# A nanobody interface with a Certrevirus DUF2187 protein

The target is a DUF2187 domain-containing protein from Certrevirus.

Target sequence: MQMNDFVGNPLTIGDEVVFTEYKRHGMTCGKIIGFSKTLHMAIIEYTSEGGSVRKTKKTSGYVVKVVK

Starting nanobody, numbered sequentially along the chain: QVQLQESGGGLVQAGGSLRLSCAASGNIFRIAIVGWYRQAPGKERELVASIDRRGFSFYADSVKGRFTISRDNAKNTVYLQMNSLKPEDTAVYYCAAMHERGSEDDDDEDVEFNYWGQGTQVTVSS

A model of the two together, with the target as the first chain:
């Protein structure tokens, strides 16, 4: 399954990304750990504001790959 | 809290077109994604197309170039324009919607669509 970020860059497992969330100002950094074919979403692991490791699912419209 | 009402299904000959509508009402400002799913007899439900709040769309490979998803924000309605229909497109089509979720309050690995319509039958004869 191939999924692109907001600007058309392909996403792969292990990519660093930034994403947005409802109720939060700004962007959050995370890492692609998988994809959901049923939802067509990237599965992103990140560290929450409270320090715990969490996972979220985002469509292409909510994710940008970090290119260094 | 969100109601979805589908319309536009029916019987059509192969090569024809149909336009499905999904009108949303209720607490719609939190809807982040609207998707169209279909389920043919004896098969699992599959995602056909989706559109997010920012207007980004996804299409299953089987419908790319033939189906177009769009939204009319003024009417809170999402459309699925289905062109060049084939008998294998025969299925019950469901509209589904998902609310946005906050990250800190809602650690949800099993995100799924919260609201579903009743389905509309699309039958494509050969």
């Amino acid at each position: 399954m191939q999924m692109n970020d907001f600007v058309g860059n392909p996403l792969t497992i292990g990519d660093e990304v930034v994403f947005t969330e409802y109720k939060r100002h700004g962007m959050t950094c995370g890492k692609i750990i998988g994809f959901s074919k049923t939802l067509h979403m990237a599965i992103i692991e990140y560290t929450s504001e409270g320090g715990s490791v969490r996972k979220t699912k985002k469509t292409s419209g909510y994710v940008v790959k970090v290119v260094k | 809290q969100v109601q979805l009402q589908e319309s536009g299904g029916g019987l059509v000959q192969a090569g024809g077109s149909l336009r499905l509508s999904c009108a949303a009402s209720g607490n719609i400002f939190r809807i982040a994604i609207v998707g169209w799913y279909r389920q043919a007899p004896g098969k699992e439900r599959e995602l056909v197309a989706s559109i997010d709040r920012r207007g980004f769309s996804f299409y299953a490979d089987s419908v790319k170039g033939r189906f177009t998803i769009s939204r009319d924000n003024a009417k809170n309605t999402v459309y699925l324009q289905m062109n060049s229909l084939k008998p294998e497109d025969t299925a019950v089509y469901y509209c589904a919607a998902m609310h946005e979720r906050g990250s800190e309050d809602d650690d949800d690995e099993d995100v799924e669509f919260n609201y579903w319509g009743q389905g509309t039958q699309v039958t494509v004869s050969s």

All structures and binding effects described here are computed, and none has been measured.

## The CDR3 flank and the edge of CDR2

Step 1 makes the substitution V111D in the binder's CDR3. The starting design has no reliable pose, so V111 has no contacts that can be assigned. The calculation favors the change, and this variant becomes the parent. D111 hydrogen-bonds to target S36 and T38. A carboxylate can accept bonds from hydroxyl groups where valine cannot, which probably helps locate the loop.

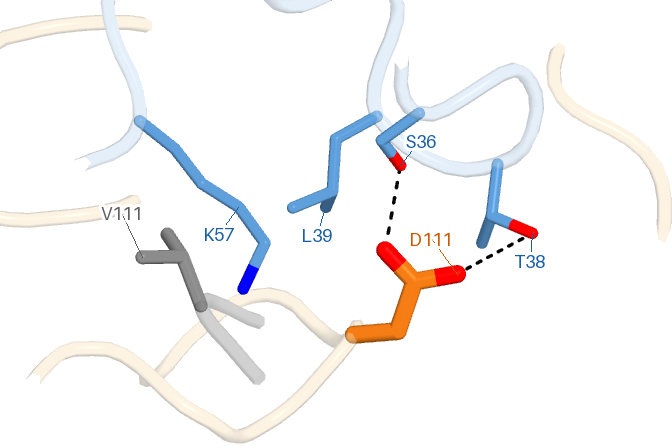
V111D near target S36, T38, L39 and K57, with the old side chain in gray, the new one in orange and target residues in blue. Each close-up shows one of several predicted models, with close polar atoms joined by dashes; the discussion ignores those that don't recur across predictions.

Step 2 tries F58Y in CDR2, where the phenylalanine rests against target H40. The calculation is indifferent, and the parent stays. Tyrosine makes the same contact, and its added hydroxyl appears to contribute nothing.

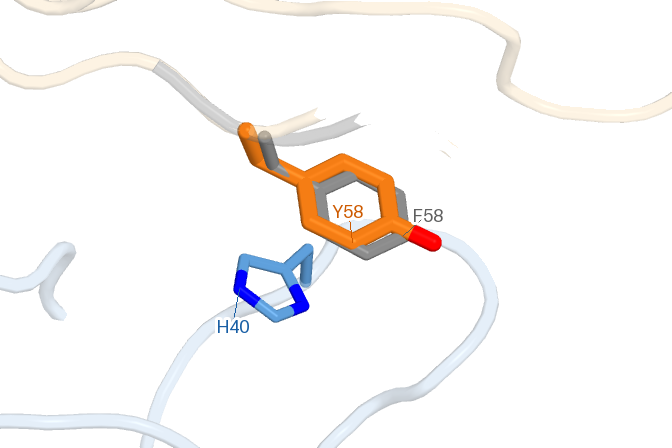
F58Y beside target H40.

Step 3 combines F58Q+D111I, replacing both the ring against target H40 and the carboxylate bonded to target S36 and T38. The pair is strongly disfavored and is dropped. The binder no longer has a dependable pose. Either loss could be responsible, although isoleucine notably returns position 111 to a branched hydrocarbon like the starting valine.

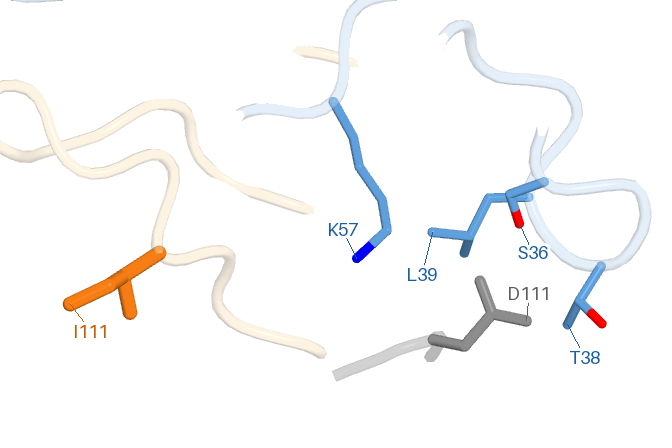
D111I with target S36, T38, L39 and K57.

## The middle of CDR3 and the surface around target Y62

Step 4 introduces S103M in CDR3, where serine makes a backbone hydrogen bond to target E21. This substitution is favored by the calculation and joins V111D in the parent. M103 lies against target M41, K58 and Y62, and its backbone bonds to target T56 and to the main chain of K57.

The surrounding loop rearranges. Binder G102 gains a backbone bond to target K57 as D108 and D110 lose theirs, while binder H99 and R101 settle against target Y22. Methionine's flexible, nonpolar chain plausibly fills a patch that serine cannot cover, holding the backbone alongside the target strand.

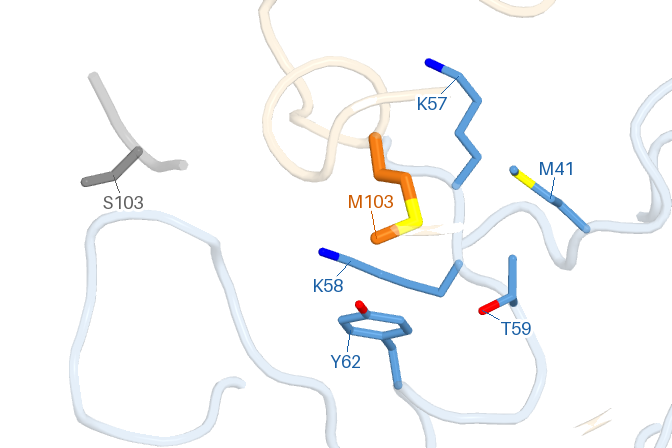
S103M among target M41, K57, K58, T59 and Y62.

Step 5 places A32I in CDR1, where the alanine methyl sits against target Y62. The calculation disfavors it, so alanine remains. Despite its size, isoleucine only grazes Y62. Binder E100 loses its hydrogen bond and packing with that tyrosine, and H99 leaves target Y22. The extra bulk seems to disturb the fit of the neighboring CDR3.

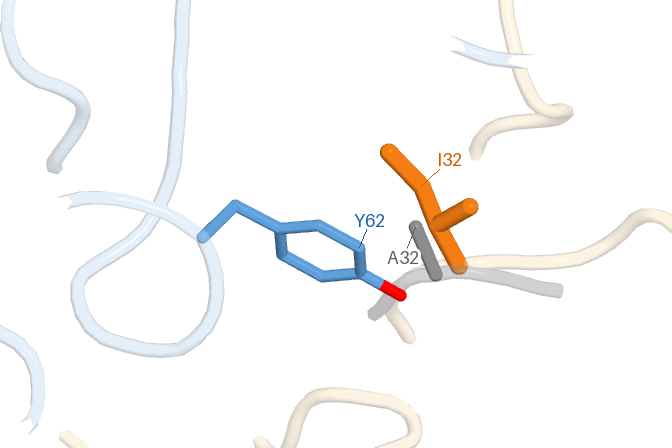
A32I next to target Y62.

In step 6, R54L replaces a CDR2 arginine that contacts target F6 and G61 and hydrogen-bonds to the G61 backbone. The result is essentially level with the parent, which is retained. Leucine keeps both packing contacts without the bond, suggesting that neither the charge nor that bond is essential.

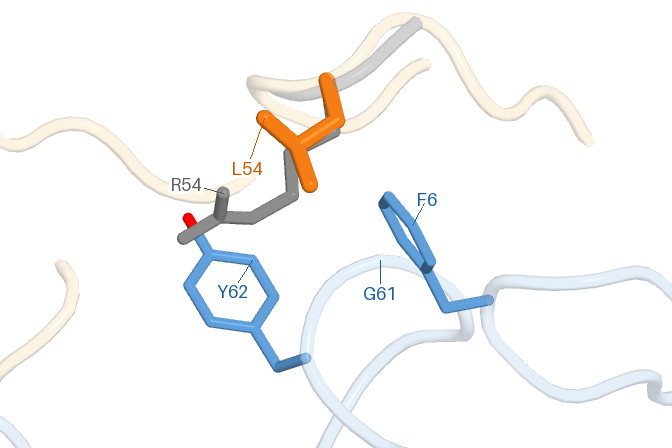
R54L with target F6, G61 and Y62.

Step 7 tests D52Y, also in CDR2. The aspartate hydrogen-bonds to target T59 and to the backbone of target G61. Tyrosine is heavily disfavored by the calculation and is discarded. No reliable pose survives. A large ring probably cannot fit where a short carboxylate reaches two partners, and it would not reproduce their bonds.

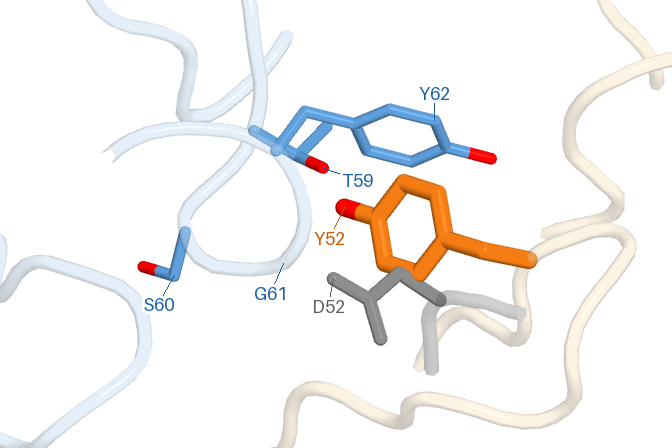
D52Y at the target loop formed by T59, S60, G61 and Y62.

## Along CDR3 and its neighboring loops

Step 8 reverses a CDR3 charge with R101E. The arginine leans on target Y22, close to the likewise positive target K23. The calculation shows no real preference, and arginine stays. Glutamate still contacts Y22, binder R30 gains a hydrogen bond to it, and binder E104 is no longer close to the like charge of target E21. However, binder M98 loses contact with target M41, and H99 with target Y22. The electrostatic relief may be offset by the lost packing.

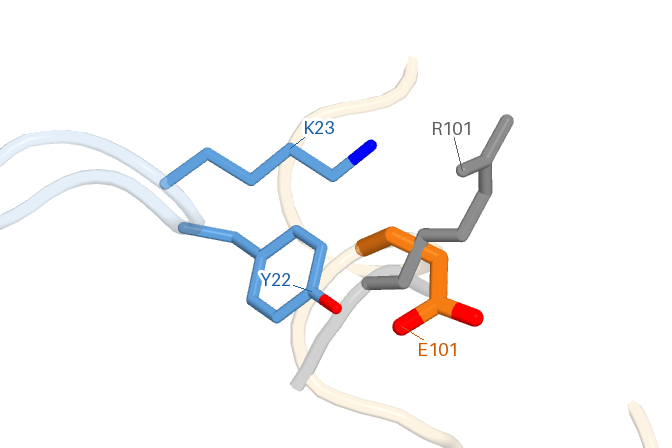
R101E beside target Y22 and K23.

Step 9 pairs M98L+D111Y in CDR3. In the current parent, M98 covers target L39 and M41, while D111 only brushes target L39 and K57. The combination is disfavored and set aside. Y111 packs against target L39, I43 and K57, but L98 keeps only M41. Binder D52 now touches target Y62 but loses its bond to the G61 backbone, and the links from binder H99 to target Y22 and from E100 to Y62 break. These losses may outweigh the new packing, though neither substitution can be singled out.

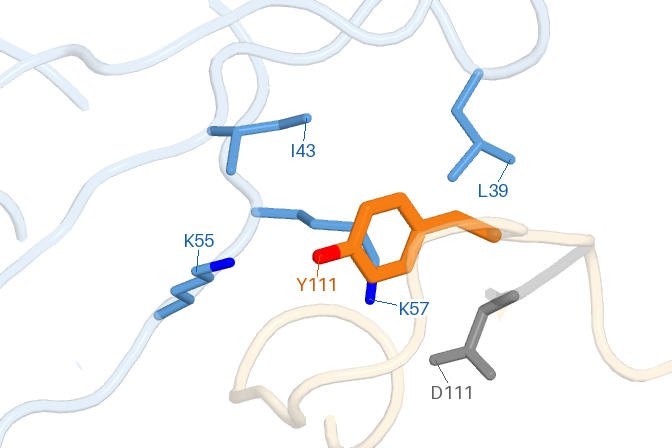
D111Y near target L39, I43, K55 and K57.

Step 10 returns to the CDR1 alanine touching target Y62, with A32W. The calculation prefers the parent, which is kept. Tryptophan reaches target M41, K58, T59 and Y62, but the pose shifts and binder M103 meets target R24 and Y46. Binder D52 loses its bond to target G61, E100 its bond to Y62, and H99 its contact with Y22. The ring seems to compete for the surface M103 already covers. Together with A32I, this suggests that position 32 has little spare room.

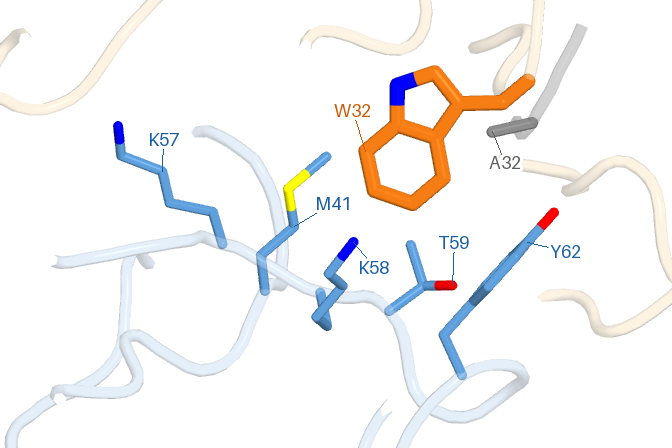
A32W among target M41, K57, K58, T59 and Y62.

Step 11 makes D105Y, at a CDR3 position in only glancing contact with target K55 and T56. The effect is neutral, leaving the parent as it is. Tyrosine merely skims target K57, so this position is probably too peripheral for the ring to matter.

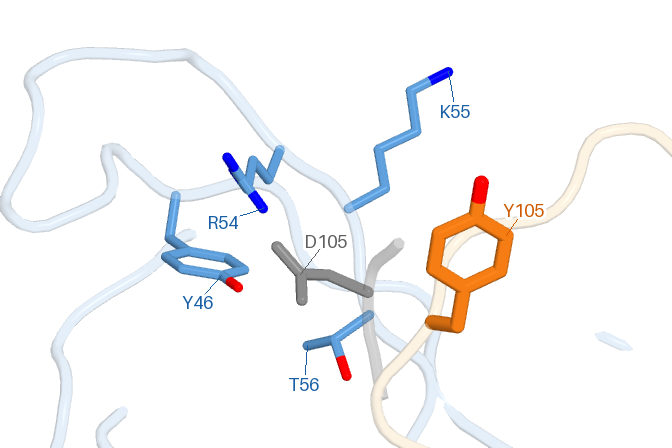
D105Y with target Y46, R54, K55 and T56.

Step 12 applies E100R to the CDR3 glutamate that both hydrogen-bonds to target Y62 and packs against it. Arginine is disfavored by the calculation and is not retained. It lies on target Y22 instead, and binder H99 loses its contact there. Binder D52 also exchanges its bond to target G61 for contact with Y62. Glutamate can accept a hydrogen bond from the tyrosine hydroxyl, a role arginine is poorly suited to fill.

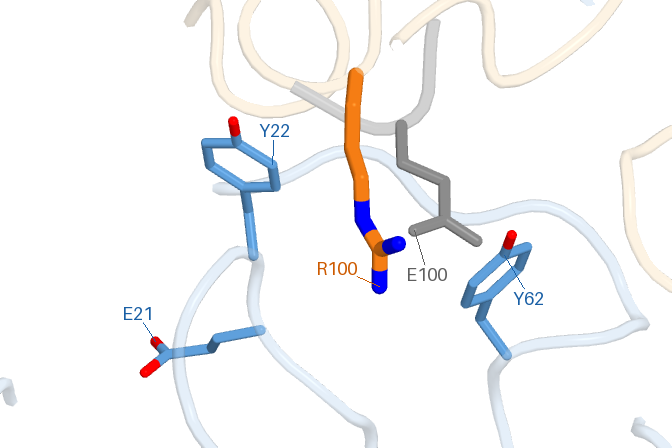
E100R near target E21, Y22 and Y62.

Step 13 joins F58S+M103Q. Binder F58 touches target M1 and H40 in this parent, and M103 occupies the patch formed by target M41, K58 and Y62. The calculation disfavors the pair, and both original residues stay. In a shifted pose, S58 contacts and hydrogen-bonds to H40, while Q103 does the same with target R24, its former packing and backbone bonds gone. Binder M98, H99 and E100 lose packing too. The new polar contacts apparently do not repay these losses, but the cost cannot be divided between the substitutions.

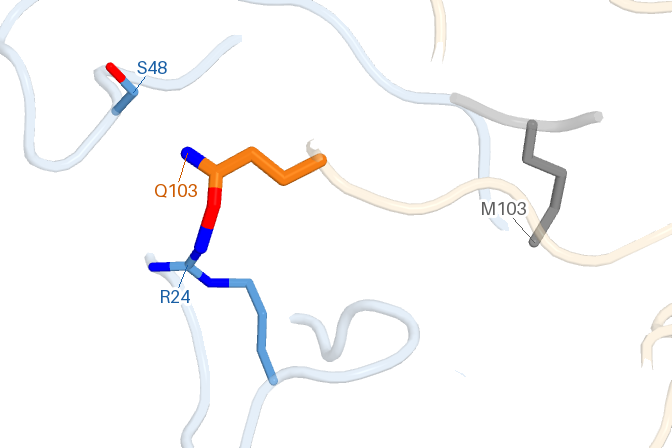
M103Q with target R24 and S48.

## Contacts with target L39 and the T59 loop

Step 14 combines I33V+E112T. In CDR1, I33 packs against target T59, while E112 in CDR3 just reaches target L39. Favored by the calculation, both pass into the parent. V33 and T112 keep the same contacts, and framework residue L47 of the binder gains one with target L39. Smaller side chains may allow closer seating, but the contacts give no clear explanation and do not show which substitution matters.

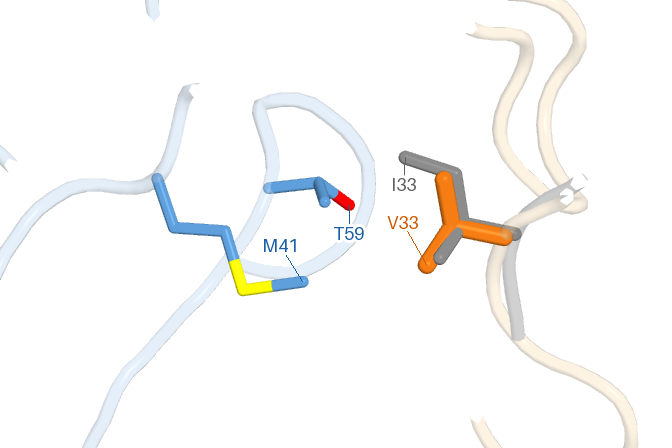
I33V beside target M41 and T59.

Step 15 introduces R54F, where the binder's arginine now packs against target F6 and G61 without a hydrogen bond. The calculation favors phenylalanine, and it is carried forward. The ring lies against target G61 and Y62, and binder M103 adds a contact with target T59. Since leucine made no difference in an earlier parent, the gain probably reflects more than hydrophobicity. A flat ring suits the exposed backbone of a glycine and the tyrosine next to it.

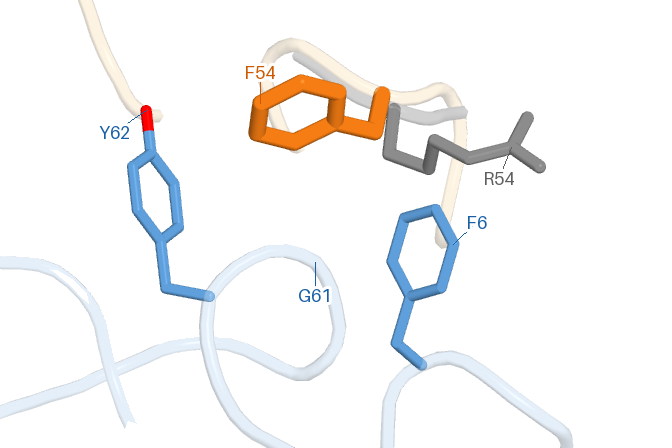
R54F with target F6, G61 and Y62.

Step 16 tries F58Y in this newer parent, where F58 still rests on target H40. The calculation finds little to choose between them, so phenylalanine stays. Tyrosine preserves the contact, again with no apparent benefit from its hydroxyl.

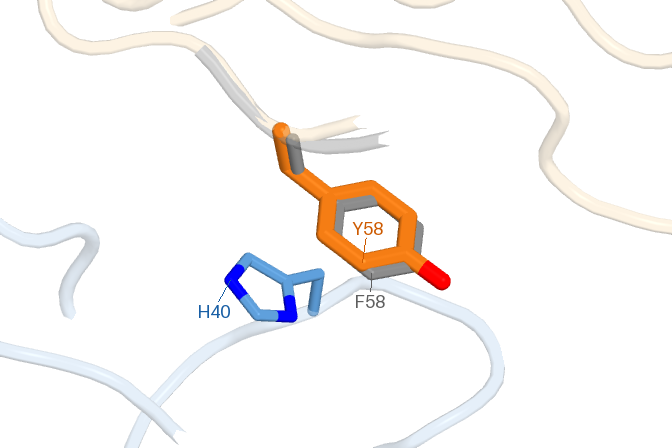
F58Y against target H40.

## What the target wants from a binder

The best design carries I33V+R54F+S103M+V111D+E112T. It is strongly favored over the starting nanobody, and its interface is predicted with confidence.

Final sequence: QVQLQESGGGLVQAGGSLRLSCAASGNIFRIAVVGWYRQAPGKERELVASIDRFGFSFYADSVKGRFTISRDNAKNTVYLQMNSLKPEDTAVYYCAAMHERGMEDDDDEDDTFNYWGQGTQVTVSS

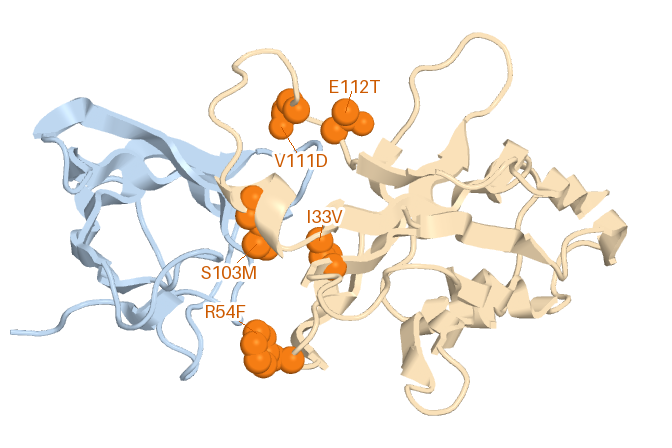
The whole complex, with the target in pale blue, the binder in pale orange and side chains that differ from the start as orange spheres.

The predictions favor a mostly nonpolar interface positioned by a few acidic side chains. Binder position 103 suits a long, flexible hydrophobic residue that covers target M41, K58, T59 and Y62 while its backbone pairs with K57. Position 54 prefers an aromatic ring over target G61 and Y62, and position 58 accepts phenylalanine or tyrosine against target H40. In the final model, binder L47, M98 and F113 surround target L39, and F56 covers target F6, S60 and G61, although their individual contributions are untested.

Carboxylates are favored at binder position 52 for target T59 and the G61 backbone, at 100 for target Y62, and at 111 for target S36. Binder E104, never varied, forms a modelled salt bridge with target K58. Positions 101 and 105 tolerate the substitutions tried.

The predictions argue against bulk at binder positions 32 and 52, and against a positive charge at 100. They also caution against adding local contacts at the expense of the network around target Y22, G61 and Y62, which is disrupted in several disfavored variants.